The target is a PIN domain-containing protein from Actinomycetota.

Target sequence: MSVPRVVLDSGVVDLAETDQEFRWVVRDLVEGGWEAVIPTVVLAEAVTGRPTDAPVNRAVKRLGTKDTDQAMARRAGQLRSGAERAKTRRVPSGIDAIVAAHAADAGAGVVFTTDPVDLRRLLADFPQIAVERP

Starting binder sequence: HPQYFHTIPLNIVLDYLRERRIKNRRILVLLIQLLFLISQSDDTPSDEDDERIEEYLDELEDLAAEEDEDAANFIKRFRRRYNA

This is the structural model for those sequences.
């Protein structure tokens, strides 16, 4: 039985601590039995090395991170290749593809992002996974 | 009637989420949870799952009636279509 996931992309990790209503959305889903996922790779985009990293650090401390193994990385590549066939848009990033793969691995859930276009393309075959802004 | 919900297309709820920026966070959480409940029931229909979906629709309708008329209208249309 798969546990649905709430997956955070790089643009919303700090908001999980600084936006009170978004923090409560994530909390309510987790209290409902969902797994919160911050893929470790999104830190490459979210961390700046400056004091403004404090809310990112707090989110990571509270929610943890999740590494990406080889099977998951290969799945991300497959999702990215599928999205590439829609030639009217640029190819989604590898980090976005990994975020999508973590969501697809659970089979159901939600991805939170500040820019849902690419993630919706990556997850086009997964109607049970919502892609929403915070 | 709970048994109507075991064949509900996931895309109806998903399309609503995609077409609307849901500003009320409790309504957003309930819609996301409803999407998951419908996805579970697609593969293994049960009276228990249909009753849970109905409970979520009740809560959504009550909350939306006070805070988001568009969401309230969506839930009413959704229920009428799948209860008739």
């Amino acid at each position: 039985m798969s546990v649905p996931r709430v997956v955070l992309d790089s643009g919303v990790v700090d908001l999980a601590e600084t936006d009170q209503e978004f923090r409560w959305v994530v909390r309510d889903l987790v209290e409902g039995g969902w797994e919160a996922v911050i893929p470790t790779v999104v830190l490459a985009e979210a961390v700046t090395g400056r004091p403004t990293d404090a809310p990112v650090n707090r989110a990571v401390k509270r929610l943890g991170t999740k590494d990406t193994d080889q099977a998951m990385a290969r799945r991300a590549g497959q999702l990215r290749s599928g999205a590439e066939r829609a030639k009217t848009r640029r190819v989604p990033s590898g980090i976005d593809a990994i975020v999508a793969a973590h969501a697809a691995d659970a089979g159901a859930g939600v991805v939170f992002t500040t820019d849902p276009v690419d993630l919706r393309r990556l997850l086009a075959d997964f109607p049970q996974i919502a892609v929403e802004r915070p | 009637h709970p048994q109507y919900f075991h064949t509900i297309p996931l895309n109806i709820v998903l399309d609503y989420l995609r077409e609307r920026r849901i500003k009320n966070r409790r309504i957003l959480v309930l819609l996301i949870q409803l999407l998951f409940l419908i996805s579970q029931s697609d593969d293994t229909p049960s009276d228990e799952d249909d009753e849970r979906i109905e409970e979520y629709l009740d809560e959504l309708e009550d909350l939306a009636a006070e805070e988001d008329e568009d969401a309230a209208n969506f839930i009413k249309r959704f229920r009428r279509r799948y209860n008739a």

All structures and binding effects described here came from computation rather than experiment.

Trial 1 made N11Y + S39A in the starting binder. N11, on the first helix, had grazed target P127, and S39, on the second, had grazed target A108 and Q128. The variant was predicted to bind much more weakly. No reliable pose emerged, so the loss could not be traced to either substitution.

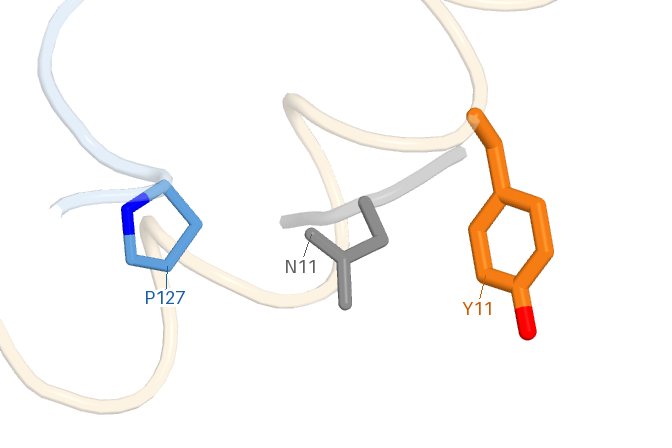
N11Y overlaid on the parent's pose near target P127, with the old side chain gray, the new one orange and target residues blue. Here and below, any dashes link polar atoms that lie close in one sampled model; some don't hold up in repeat predictions, and the text doesn't count them.

Trial 2 paired L35V + S39A on the second helix, where L35 had packed against target Q128 and A130. This was expected to be a weaker binder than the parent. Both new residues touched Q128, but V35 missed A130, perhaps because valine was too short. Binder L28 also lost target E132, while F36 picked up target M1.

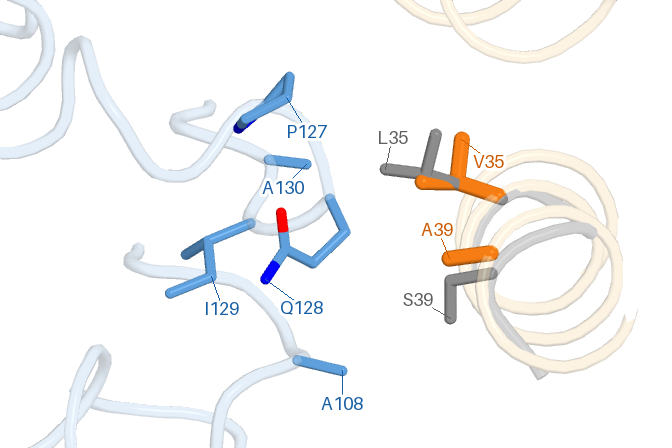
L35V + S39A with target A108, Q128 and A130.

Trial 3 introduced R25V + F36M at opposite ends of that helix's binding face. R25 had lain against target E21 and V25 and hydrogen-bonded to the P134 backbone; F36 had rested on target P4, W34 and A108. Predicted binding was far weaker, with no dependable pose. Losing a long polar side chain, an aromatic ring or both may have been responsible.

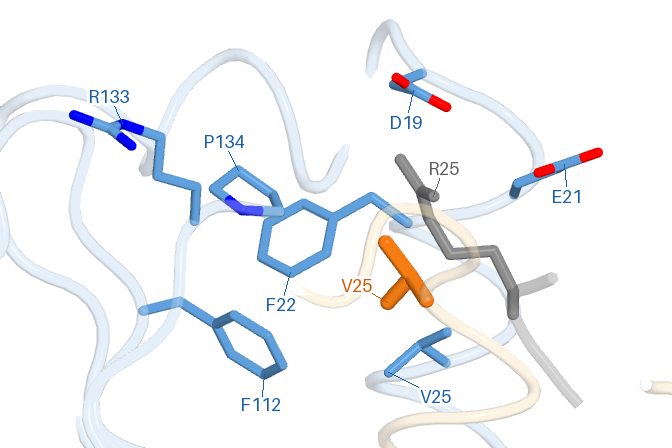
R25V with target D19, E21, V25 and P134.

Trial 4 made L14N + R77E. L14, on the first helix, had packed against target P127 and A130, while R77, on the fourth, had no lasting target contact. The result was expected to be a much stronger binder and became the parent. N14 stayed against P127 and hydrogen-bonded to its backbone, suggesting that an amide suited this exposed stretch of main chain. Binder S39 settled against target Q128, and binder R21 came near the like-charged target R133. E77 remained off the interface, though an effect on overall charge or the fold could not be excluded.

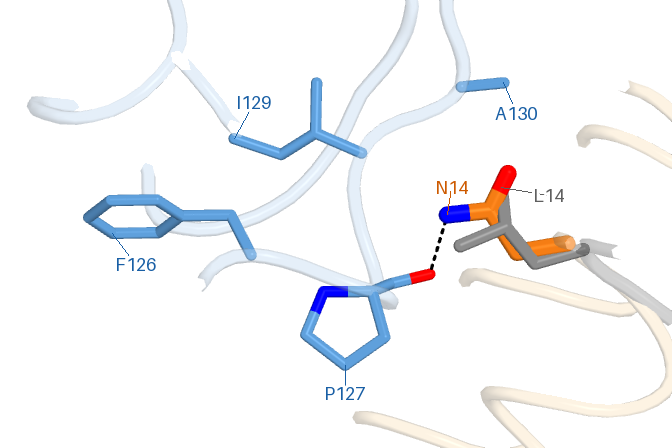
L14N with target F126, P127, I129 and A130.

Trial 5 combined Y16H + L35F. Y16 had made no steady contact with the target, whereas L35 had met target Q128 and A130. The pair was predicted to bind far more weakly and could not be placed with confidence. A ring may have been too bulky at position 35.

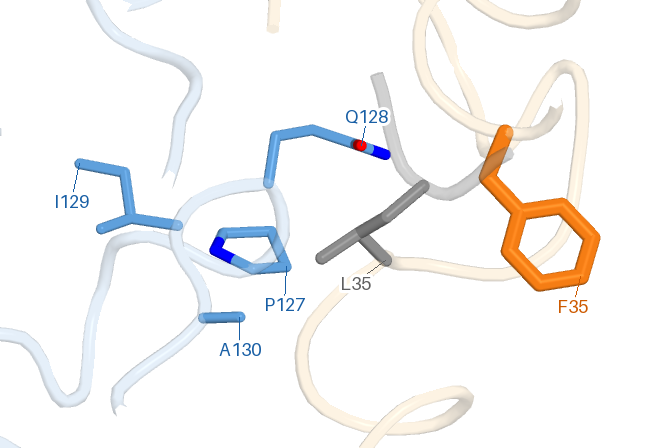
L35F with target P127, Q128, I129 and A130.

Trial 6 made R18S + S39H. R18, late in the first helix, had lain against target R120, and S39 against target Q128. This variant was predicted to bind more tightly, and both substitutions were carried forward. S18 still touched R120 and hydrogen-bonded to it through its own backbone, while H39 kept the Q128 contact. Removing a positive charge beside the target's arginine was a plausible reason, although neither substitution was tested alone.

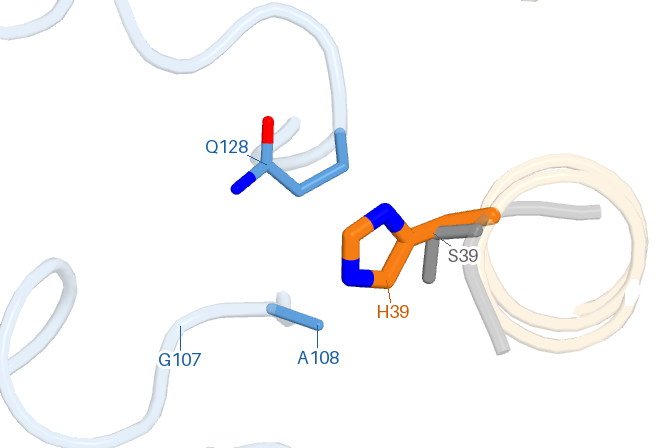
S39H with target G107, A108 and Q128.

Trial 7 changed the end of the second helix with H39V + Q40D. H39 had touched target Q128; Q40 had no regular partner. The variant was expected to be a weaker binder. V39 reached target M1, A108 and Q128, D40 touched M1, and binder L28 gained target F112, but binder L35 lost Q128. The added contacts did not explain the decline.

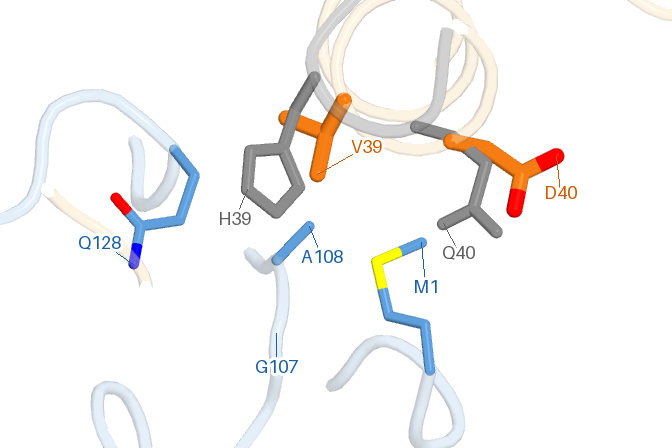
H39V + Q40D with target M1, A108 and Q128.

Trial 8 made R25N + F36I. In this parent, R25 formed salt bridges with target D19 and E21 alongside its earlier contacts, and F36 still sat on target P4, W34 and A108. Much weaker binding was predicted. N25 hydrogen-bonded to E21 and touched target V25 but lacked the salt bridges and the bond to P134. I36 lost P4, and binder Q33 left target L29. Smaller side chains probably held both ends of the helix less well.

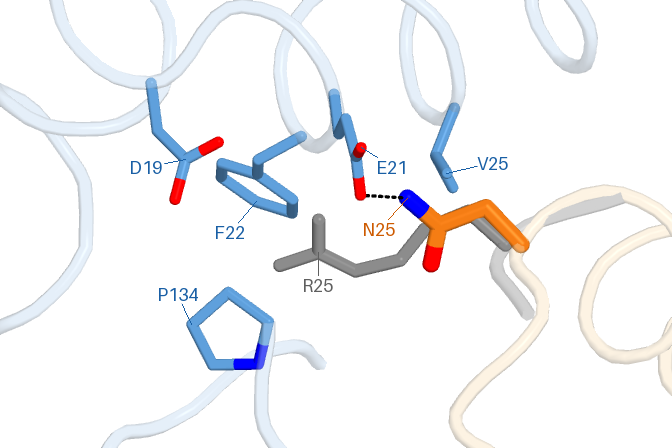
R25N with target D19, E21, V25 and P134.

Trial 9 tried I32L + L35F in the middle of the second helix. I32 had packed on target W34 and V110, and L35 on target Q128 and A130. The design was expected to be a far weaker binder. L32 traded W34 for target L29, and F35 added target I129. Binder L28 and V29 gained contacts, but N14 lost target P127 and S18 lost its backbone bond to target R120. The altered packing may have displaced the first helix.

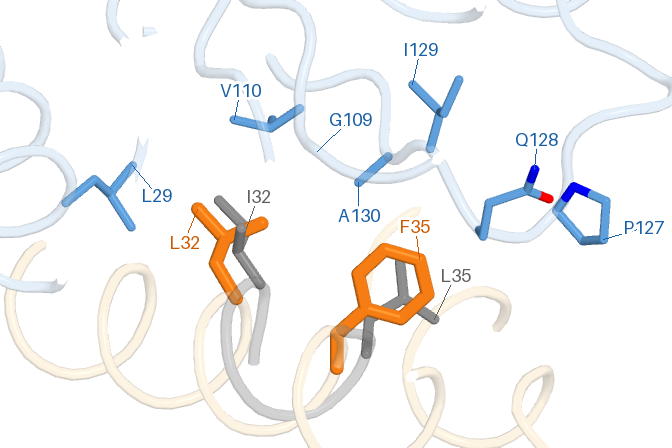
I32L + L35F with target L29, V110, Q128, I129 and A130.

Trial 10 made L28F + L35F, replacing the leucines that had touched target E132 and target Q128 and A130, respectively. The prediction was for much weaker binding, without a trustworthy pose. L35F had now fared badly with different partners, which pointed to a size limit there without proving one.

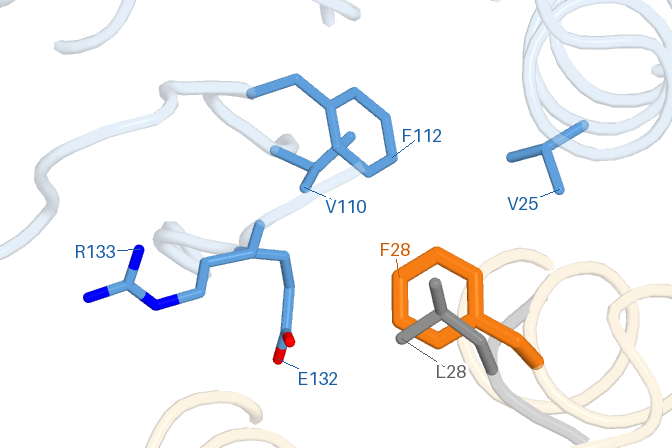
L28F with target V25, V110, F112 and E132.

Trial 11 joined L17V + F36I. L17, on the first helix, had leaned on target E132, and F36 on target P4, W34 and A108. This variant was predicted to bind far more weakly, and its placement was uncertain. Both replacements were smaller and branched near the backbone, which could have reduced reach and helix stability.

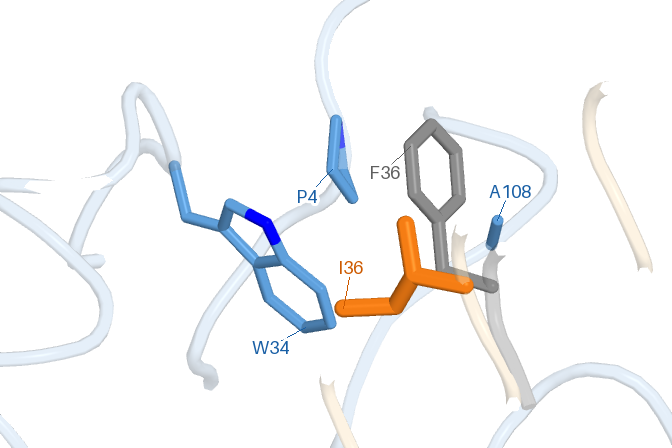
F36I overlaid on the parent's pose, with target P4, W34 and A108.

Trial 12 made N14M + R25I. N14 had touched target P127, while R25 had engaged target D19, E21, V25 and P134. A much weaker binder was expected, and no convincing pose was found. Neither new side chain could have reproduced the hydrogen bonding of the one it replaced, a possible cause.

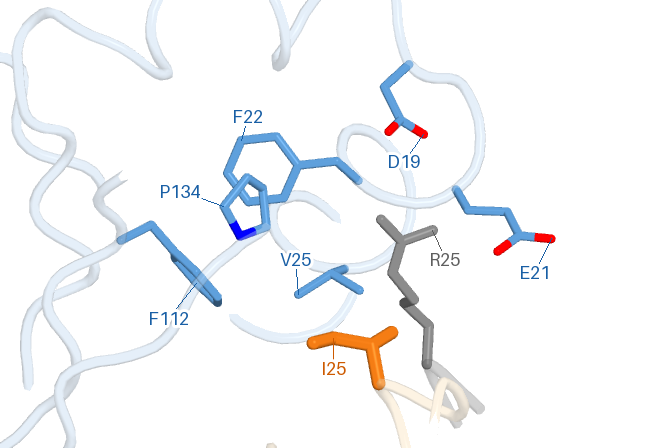
R25I overlaid on the parent's pose, with target D19, E21, V25 and P134.

Trial 13 brought together N14T + F36V, at the residues facing target P127 and the target's P4, W34 and A108 patch. It was predicted to bind more weakly. T14 and V36 kept the same partners, so the contacts offered no clear explanation, though valine presumably covered less of the patch than a ring.

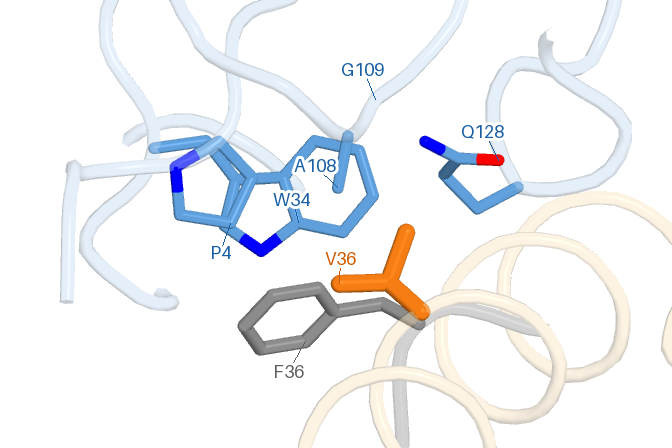
F36V with target P4, W34 and A108.

Trial 14 made R25Y + F36Y, replacing the arginine paired with target D19 and E21 and the phenylalanine beside target W34. Predicted binding was essentially unchanged, and the parent was kept. Y36 preserved the P4, W34 and A108 contacts. Y25 gave up the salt bridges and the P134 bond but packed on target W24 and V25. Binder N14 hydrogen-bonded to the target I129 backbone, V29 touched target D28, and S18 bonded to target R120 through its side chain instead of its backbone. Aromatic packing and these adjustments may have offset the lost charge pairing.

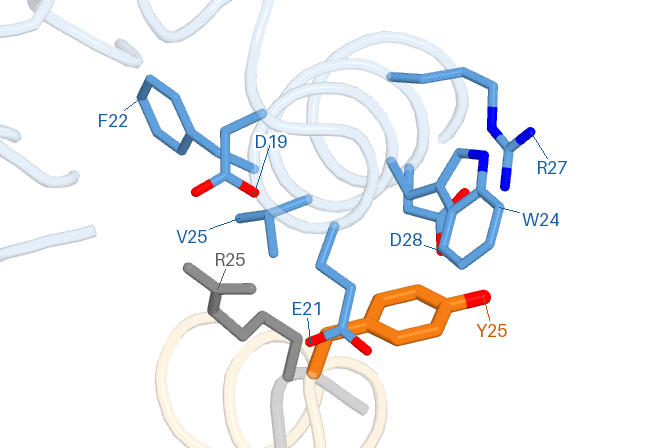
R25Y with target D19, E21, W24 and V25.

Trial 15 made S18R + R25L. S18 had hydrogen-bonded to target R120, and R25 had held target D19, E21 and P134 through polar contacts. The variant was expected to be a much weaker binder. R18 again placed a positive charge beside R120. L25 packed on target E21, F22, V25 and P134 but made no polar bonds. Repulsion and lost charge pairing may both have contributed.

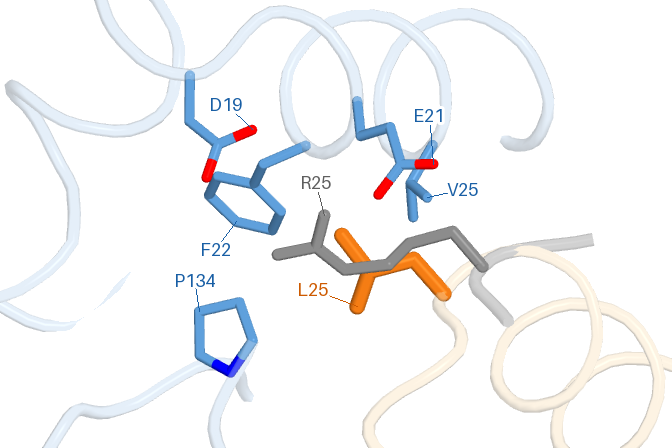
R25L with target D19, E21, F22, V25 and P134.

Trial 16 combined F36K + E59K. F36 had covered target P4, W34 and A108; E59, on the third helix, had no persistent target contact. Binding was predicted to be far weaker, with no reliable pose. A charged lysine was probably a poor match for that nonpolar patch.

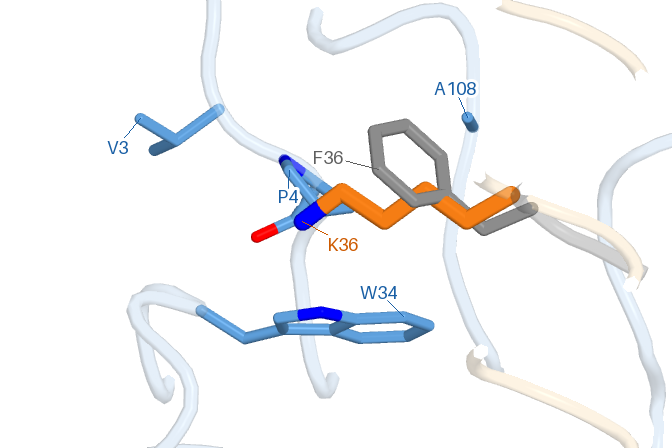
F36K overlaid on the parent's pose, with target V3, P4, W34 and A108.

Trial 17 made Q33G + L35Q. Q33 had rested against target L29, and L35 against target Q128 and A130. This design was predicted to bind much more weakly and could not be positioned confidently. Glycine may have loosened the helix, and glutamine may have suited the A130 surface less well than leucine.

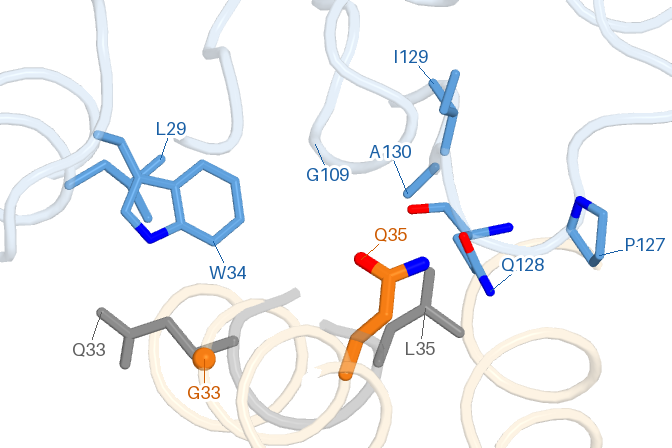
Q33G + L35Q with target L29, W34, Q128 and A130.

The best design was the one from trial 6, carrying L14N + R18S + S39H + R77E. It had a confidently modelled interface and was predicted to bind much more tightly than the starting binder.

Final binder sequence: HPQYFHTIPLNIVNDYLSERRIKNRRILVLLIQLLFLIHQSDDTPSDEDDERIEEYLDELEDLAAEEDEDAANFIKEFRRRYNA

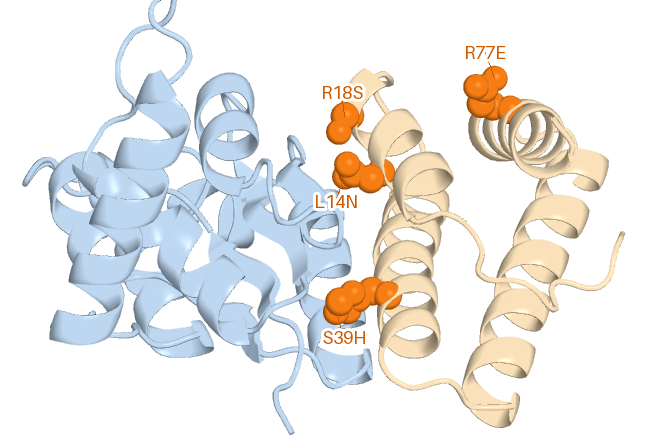
The whole final complex, with the target pale blue, the binder pale orange and the side chains that differ from the start as orange spheres.

The predictions favored a nonpolar core on the binder's second helix, with polar residues around it, although paired substitutions left each position's share uncertain. The core called for isoleucine at 32 against target W34 and V110, leucine at 35 against target Q128 and A130, and an aromatic ring at 36 over target P4, W34 and A108. Leucines at 17 and 28 flanked target E132. At 25, arginine suited target D19, E21 and P134, and tyrosine was the only replacement seen without a predicted loss. Asparagine at 14 was favored beside target P127, as were serine at 18 beside target R120 and histidine at 39 beside target Q128. The predictions argued against a positive charge at 18, aliphatic or short side chains at 25, a larger, smaller or polar residue at 35, and loss of the ring at 36.